# Side-chain replacements in a nanobody against a Streptomyces STAS domain-containing protein

Target sequence: MRWESETFVQVRRHSRVFEVVVRGEIDYDESDLLGAAWDEADEYDMPATVVDLTGLTFGDSQLLRSLLDARRRHQANGRVFVLLGPLQESVTRLLTISGTLEHFTLTNSRAEAVRTTGGW

Starting nanobody (VHH) sequence: EVQLVESGGGLVQPGGSLRLSCAASGFTIDSGTMGWFRQAPGQEREFVALIRGRVGSTDYSDSAKGRFTISRDNAKNTVYLQMNSLKPEDTGVYFCAAAKGITFGSRRDNYDYWGQGTQVTVSS

Backbone model:
């Protein structure tokens, strides 16, 4: 297992929140998994989506495009879209250098995410 | 109580086809993720296919792609695995599994409920 890619995307449904948990690396080959997660979020149409990026170890422009796409989808129908950190340095740098960090609602604890979404 | 009951296994010649069924009770199959796994003697269970969520997106192992198709009938609360072009290496016990949440991972640890399995034997 140490020598294989360990990309992992799981979704969980809570009372108010559609949770997306991401671990490992996201690049061109893994972008379809995130798209499937956003499609499920749209189908369930819950008041908020929280994307847990705490286990994300690498992302590139495909991750960024996917996150921006998800944000756009949520804005379109008034759903709250929140990133849950703390982010690893490489991911923080990606968002910072691209000038997109301030376009996301980033929280750094579950308690902060709960406050932001109005409940979990 | 969640129950998953597989059926449709049997003995088939190489190149043949089988259709497995998994009837679920106590669990609504489009509220989470339904998967098929298989186990050959002396081997760990390995992922074959999954179908998830209301959208019904699917994923397959490399060995299943192009030969196997997962599908479902929500009205019957039943998941199917159509297996074509069967090979001797497809021999094993096939298990239906269910996850309470929507999962995109093929890992067996993501699944909360398991059936008892149905035997598939492919021999010349």
């Amino acid at each position: 297992m140490r020598w294989e890619s360990e990309t992992f995307v799981q979704v969980r449904r809570h009372s108010r929140v559609f949770e997306v948990v991401v671990r490992g690396e996201i690049d061109y080959d893994e972008s379809d998994l995130l798209g499937a997660a956003w499609d499920e979020a749209d189908e369930y149409d819950m008041p908020a989506t929280v994307v847990d990026l705490t286990g994300l170890t690498f992302g590139d422009s495909q991750l960024l495009r996917s996150l921006l796409d998800a944000r756009r989808r949520h804005q379109a129908n008034g759903r709250v879209f929140v990133l849950l950190g703390p982010l690893q340095e490489s991911v923080t740098r990606l968002l910072t250098i691209s000038g997109t960090l301030e376009h996301f609602t980033l929280t750094n604890s579950r308690a902060e995410a709960v406050r932001t979404t109005g409940g979990w | 109580e969640v129950q998953l009951v597989e059926s449709g296994g049997g003995l088939v010649q190489p190149g043949g086809s089988l259709r497995l069924s998994c009837a679920a009770s106590g669990f609504t199959i489009d509220s989470g993720t339904m998967g098929w796994f298989r186990q050959a003697p002396g081997q760990e269970r390995e992922f074959v296919a999954l179908i998830r969520g209301r959208v019904g997106s699917t994923d397959y192992s490399d060995s299943a792609k192009g030969r196997f198709t997962i599908s479902r009938d929500n009205a019957k609360n039943t998941v199917y695995l159509q297996m074509n072009s069967l090979k001797p290496e497809d021999t094993g016990v096939y298990f239906c599994a269910a996850a309470k949440g929507i999962t995109f991972g093929s890992r067996r640890d993501n699944y909360d409920y398991w059936g008892q399995g149905t035997q598939v034997t492919v021999s010349s």

The site on this STAS domain-containing protein comprised a strand from Phe8 to Arg13, the loop preceding it, and a helical face running from hydrophobic Leu33, Ala36 and Ala37 to acidic Asp39, Glu40 and Glu43, followed by Tyr44. In the starting binder, Ile102 and Phe104 of CDR3 paired backbone to backbone with target Val11 and Val9, while Arg54 and Val55 of CDR2 rested on the helix.

All structures and effects on binding were computed, not measured. Numbering is sequential along each chain rather than by an antibody scheme; residues cited up to 44 are the target's, and those from 52 onward the binder's. Each mutant was compared with its parent, the best design up to that point.

## Arginine 52 to serine and glycine 101 to glutamate

Together, these replacements increased the binder's predicted affinity. In CDR2, Arg52 had only grazed target Leu33, Ala36 and Glu40, and serine kept a faint contact with Glu40. In CDR3, Gly101 had brushed Val11, whereas glutamate lay against Gln10, although binder Phe104 lost its packing with Val11. The new contact with the strand may have helped, but neither replacement was tested alone. Both were carried forward.

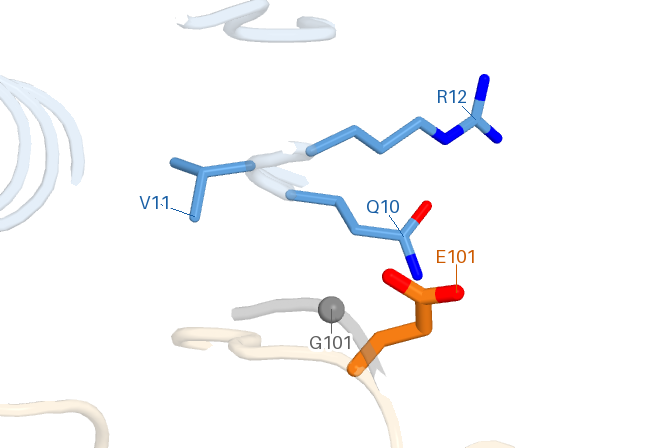
Glycine 101 to glutamate near target Gln10, Val11 and Arg12, with the old residue gray, the new one orange and the target's residues blue. Only one of the repeated predictions is pictured each time, with dashes for its possible hydrogen bonds; the text goes by what most predictions agree on, which may be fewer bonds.

## Glycine 53 to lysine and arginine 54 to lysine

The computed verdict on this mutant was a severely impaired binder. In the parent, Gly53 sat at the edge of target Glu40, while Arg54 made a backbone hydrogen bond to Glu40 and leaned on Glu43 and Tyr44. The mutant could not be placed reliably, so its contacts were unknown. A long side chain at 53 may have crowded the loop, but that was not separable from the change at 54.

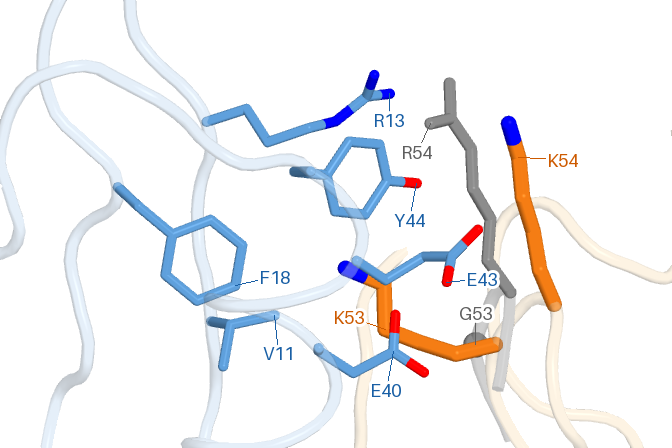
Glycine 53 and arginine 54 to lysines, overlaid on the parent's pose near target Arg13, Glu40, Glu43 and Tyr44.

## Arginine 54 to leucine and phenylalanine 104 to tyrosine

This pair was a predicted regression from the parent. Leu54 retained the helix contacts but carried no charge. Tyr104 kept the backbone pairing with target Val9 and added a hydrogen bond to the backbone of Ala36, while losing Leu33. Binder Glu101 and Ile102 also gained contacts, with Arg12 and Glu40 respectively. The lost charge, or a hydroxyl in a hydrophobic patch, may have outweighed those gains.

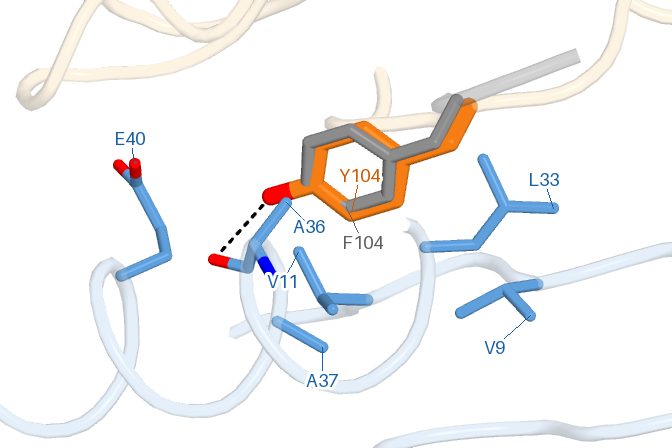
Phenylalanine 104 to tyrosine among target Val9, Leu33, Ala36 and Ala37.

## Arginine 54 to methionine

With methionine in place, the binder was expected to bind less well. Met54 preserved the backbone hydrogen bond to target Glu40 and the packing with Glu43 and Tyr44, and it removed a positive charge near Arg13. Contacts alone therefore did not explain the loss. Arginine's attraction to the acidic helix plausibly mattered more than its repulsion from Arg13.

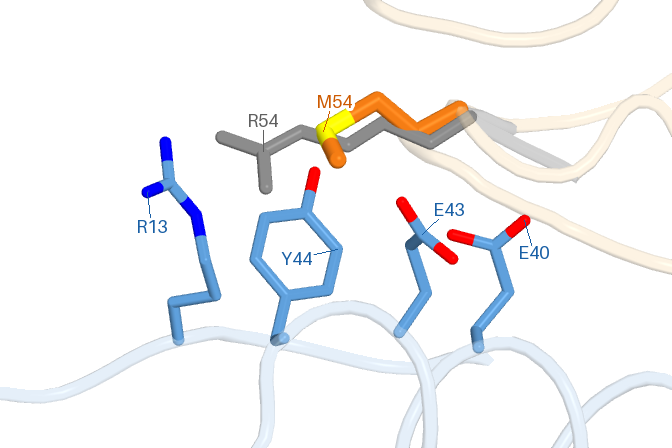
Arginine 54 to methionine beside target Arg13, Glu40, Glu43 and Tyr44.

## Phenylalanine 104 to isoleucine

This replacement raised the modelled affinity. Ile104 gave up packing against target Val9 but held the backbone pairing with it, and still covered Leu33, Ala36 and Ala37. Binder Thr103 and Ser106 now met Phe8, while Val55 lost Glu43. The smaller hydrophobic side chain may have let CDR3 settle differently along the strand. This mutant became the parent.

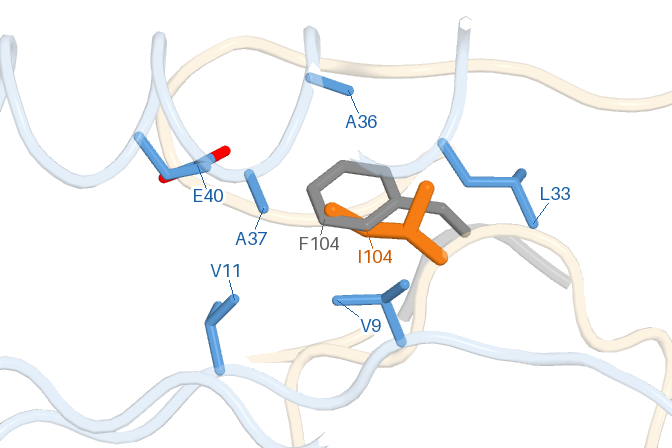
Phenylalanine 104 to isoleucine among target Val9, Leu33, Ala36 and Ala37.

## Serine 57 to tyrosine

The prediction here was an impaired binder. Ser57 of CDR2 had scarcely reached target Ala36, and tyrosine made only a glancing contact with Leu33. Elsewhere, binder Ile102 gained Tyr44 and Thr103 lost Phe8. The ring apparently added bulk without finding a surface to cover, though the cause of the loss was unclear.

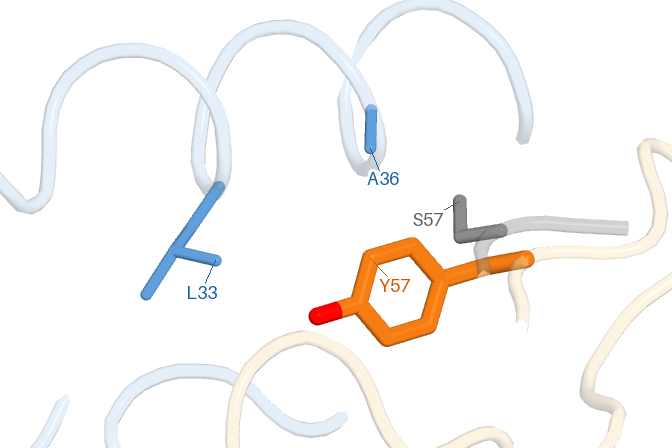
Serine 57 to tyrosine near target Leu33 and Ala36.

## Glutamate 101 to arginine

This charge reversal was a large step back from the parent in computed binding. Glu101 had been hydrogen-bonded to target Gln10, and with arginine no dependable arrangement of the complex emerged. Because target Arg12 lay nearby on the strand, repulsion between positive charges was a reasonable inference.

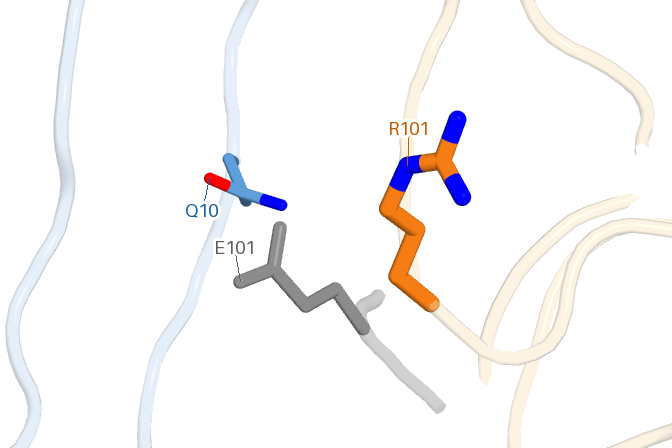
Glutamate 101 to arginine beside target Gln10.

## Glycine 53 to histidine and serine 106 to lysine

With both replacements, the binder was predicted to bind far worse. Gly53 had lightly touched target Glu40, and Ser106 of CDR3 had rested on Phe8. The mutant's position was too uncertain to assign new contacts. As with lysine earlier, a side chain at 53 may not have fitted, although Lys106 could also have been responsible.

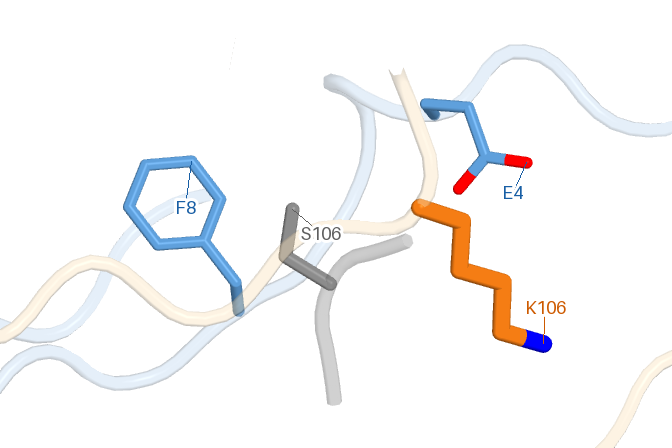
Serine 106 to lysine, overlaid on the parent's pose near target Glu4 and Phe8.

## Glutamate 101 to tyrosine and isoleucine 104 to tryptophan

These two aromatic replacements increased predicted affinity. Tyr101 traded the hydrogen bond to target Gln10 for packing against Gln10 and Arg12, whose long side chains can support a flat ring. Trp104 lost the backbone pairing with Val9 but spanned strand and helix, contacting Val9, Val11 and Glu40 as well as Leu33, Ala36 and Ala37.

Binder Val55 regained Glu43 and Ile102 picked up Glu40 and Tyr44, while Thr103 and Ser106 no longer packed against Phe8. Broader burial of surface probably explained the gain, and both replacements passed into the new parent.

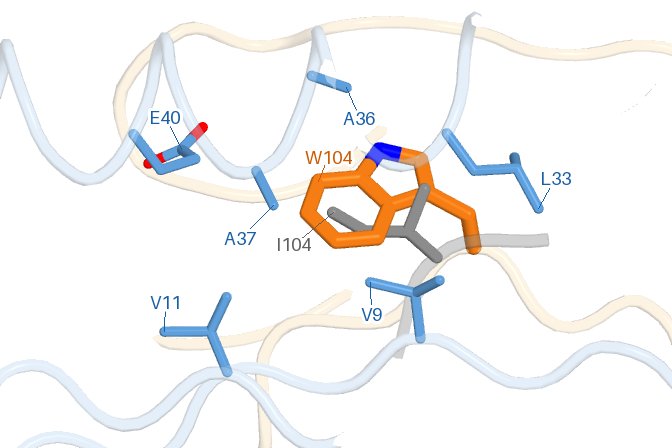
Isoleucine 104 to tryptophan among target Val9, Val11, Leu33, Ala36, Ala37 and Glu40.

## Tyrosine 101 to glutamate

The computed verdict on this reversal was a weaker binder. Glutamate still lay against target Gln10 but lacked tyrosine's contact with Arg12. Since Trp104 stayed in place, the mutant isolated a contribution from Tyr101. Covering Arg12 with a ring seemed more useful than offering it an opposite charge.

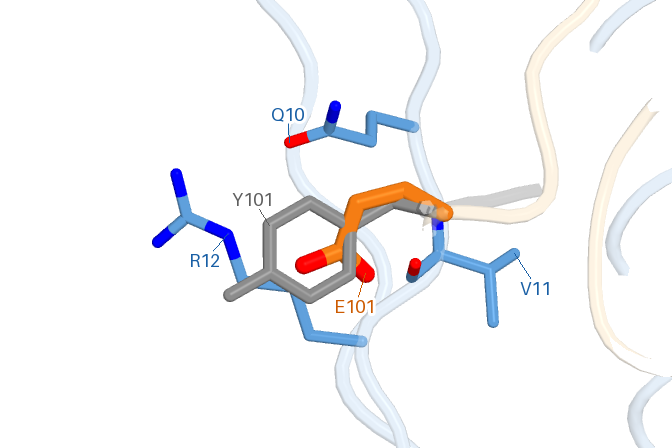
Tyrosine 101 to glutamate beside target Gln10, Val11 and Arg12.

## Threonine 103 to valine and tryptophan 104 to tyrosine

This mutant fell far behind the parent in predicted binding. Valine, similar to threonine in shape but lacking its hydroxyl, lost the hydrogen bond to the backbone of target Val9 and only skimmed Val9 and Gln10. Tyr104 made hydrogen bonds to the backbones of Val9 and Ala36 but no longer covered Val11 or Glu40. Binder Ile102 lost Tyr44, while Arg107 gained Phe8. The new bonds apparently could not repay these losses, and either replacement may have contributed.

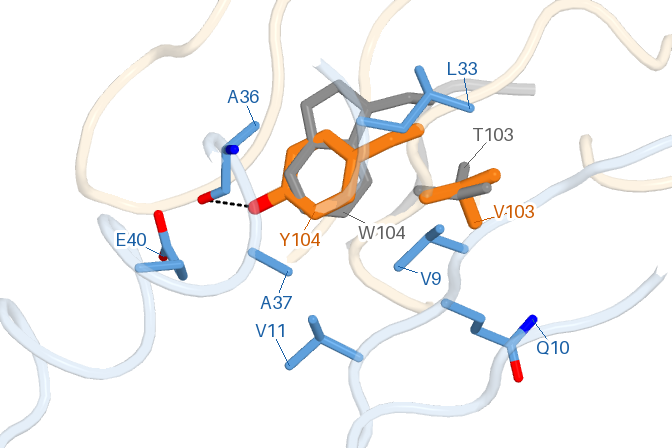
Threonine 103 to valine and tryptophan 104 to tyrosine near target Val9, Gln10, Val11, Ala36 and Glu40.

## Arginine 54 to glycine and tyrosine 101 to glutamate

Carrying this pair, the binder was expected to bind much more weakly. Gly54 kept the backbone hydrogen bond to target Glu40 but had no side chain to lay against Glu43 and Tyr44. Glu101 touched and hydrogen-bonded to Gln10 but missed Arg12. The drop exceeded that for glutamate alone, suggesting that the side chain of Arg54 made its own contribution.

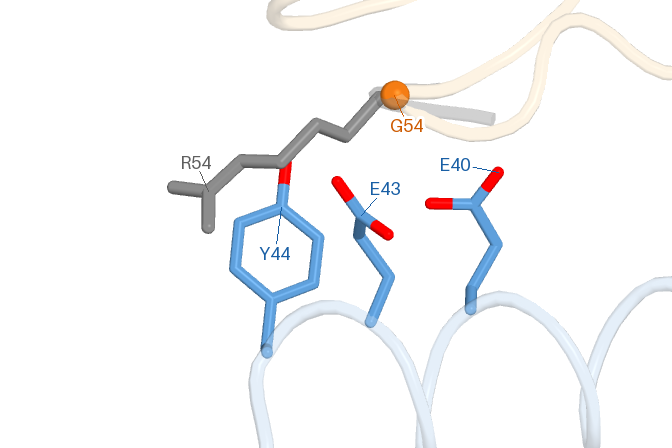
Arginine 54 to glycine beside target Glu40, Glu43 and Tyr44.

## Asparagine 110 to leucine

This CDR3 replacement strengthened modelled binding. Asn110 had made only marginal contact with target Phe8, whereas leucine packed against it, plausibly because a hydrocarbon side chain suited the ring better than a polar amide. Binder Thr103 also gained a hydrogen bond to Gln10, Trp104 paired with the backbone of Val9, and Arg107 met Phe8. Leu110 was carried forward.

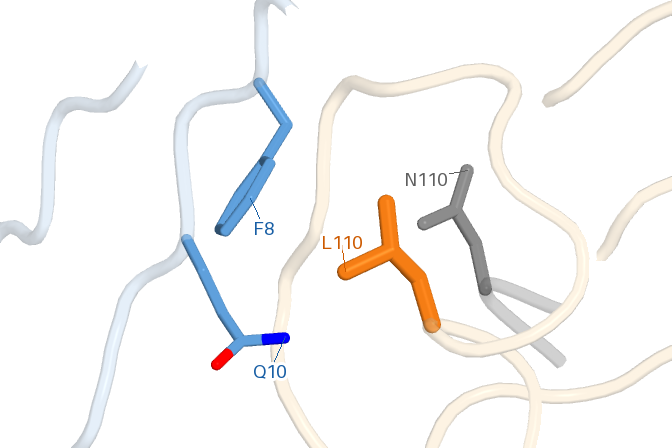
Asparagine 110 to leucine near target Phe8 and Gln10.

## Valine 55 to isoleucine

The prediction was an essentially equivalent binder. Both residues lay against target Asp39, Glu40 and Glu43 and made the same backbone hydrogen bond to Glu40. The extra carbon seemed to be tolerated without reaching anything new, and the parent kept valine.

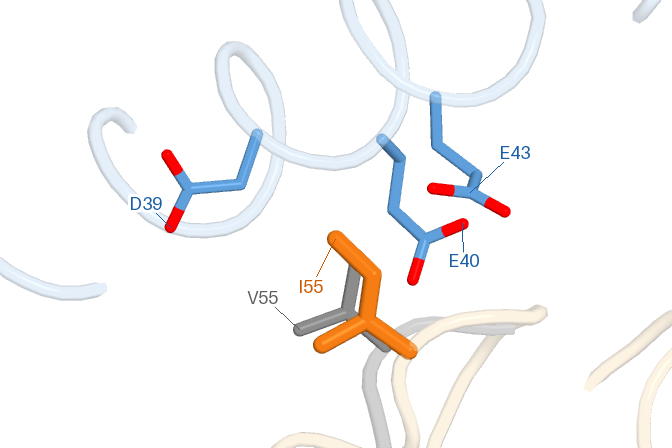
Valine 55 to isoleucine beside target Asp39, Glu40 and Glu43.

## Tryptophan 104 to isoleucine and serine 106 to proline

This mutant was a large predicted regression from the parent. Ile104 retained the backbone pairing with target Val9 but lost Val11 and Glu40. Ser106 had brushed Glu4 and Ser5, whereas proline rested on Trp3. Reduced coverage at 104, proline's constraint on the loop, or both could have caused the loss.

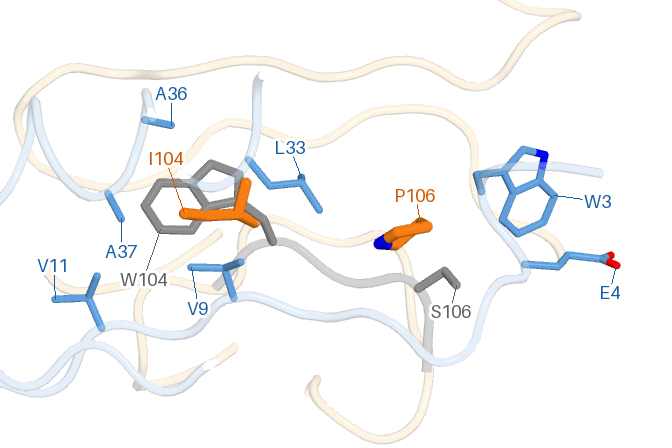
Tryptophan 104 to isoleucine and serine 106 to proline near target Trp3, Glu4, Val9, Val11 and Leu33.

## Tryptophan 104 to isoleucine and glycine 105 to leucine

With these replacements, the binder was computed to bind far worse. In the parent, Trp104 bridged strand and helix, and Gly105 passed lightly over target Thr7 and Phe8. The mutant gave no trustworthy placement. Isoleucine had been accommodated at 104 before, so leucine may have disrupted a turn that needed glycine, but it was never tested alone.

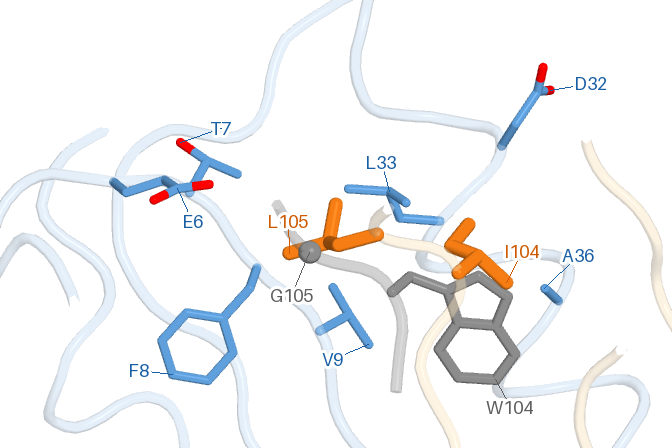
Tryptophan 104 to isoleucine and glycine 105 to leucine near target Thr7, Phe8, Val9, Leu33 and Ala36.

## The best design and what the target favored

The best design carried Ser52, Tyr101, Trp104 and Leu110, and was predicted to bind far better than the start. Its confidently modelled interface also included a salt bridge from binder Arg107 to target Glu6.

Final sequence: EVQLVESGGGLVQPGGSLRLSCAASGFTIDSGTMGWFRQAPGQEREFVALISGRVGSTDYSDSAKGRFTISRDNAKNTVYLQMNSLKPEDTGVYFCAAAKYITWGSRRDLYDYWGQGTQVTVSS

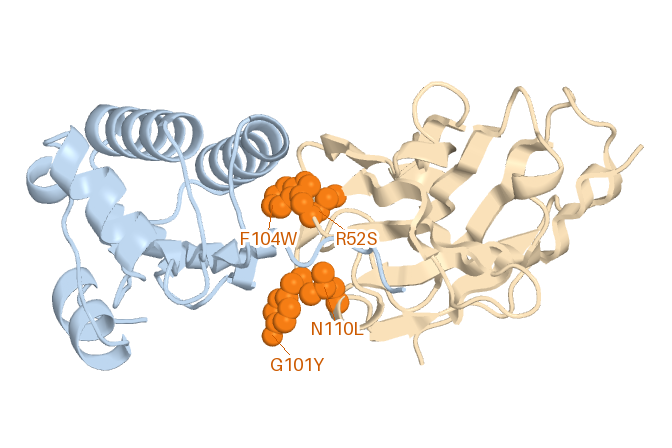
The whole final complex, with the target pale blue, the binder pale orange and the side chains that differ from the start as orange spheres.

The predictions favored a CDR3 that paired with the target strand through the backbones of Ile102 and Trp104 and covered the surface on either side. That meant an aromatic ring at 101 over Gln10 and Arg12, a hydrogen-bonding threonine at 103, and a hydrophobic side chain at 110 against Phe8. Position 104 suited a hydrophobic residue between strand and helix. Tryptophan reached furthest, though its benefit was never isolated, and isoleucine's advantage over phenylalanine showed that size alone was no guide. Against the acidic helix, the predictions favored arginine at 54 and accepted valine or isoleucine at 55.

They disfavored arginine at 101, neutral replacements at 54 and tyrosine at 57. On the weaker evidence of double mutants, they also argued against tyrosine at 104, replacing Thr103 or Ser106, and putting bulky side chains in place of Gly53 or Gly105.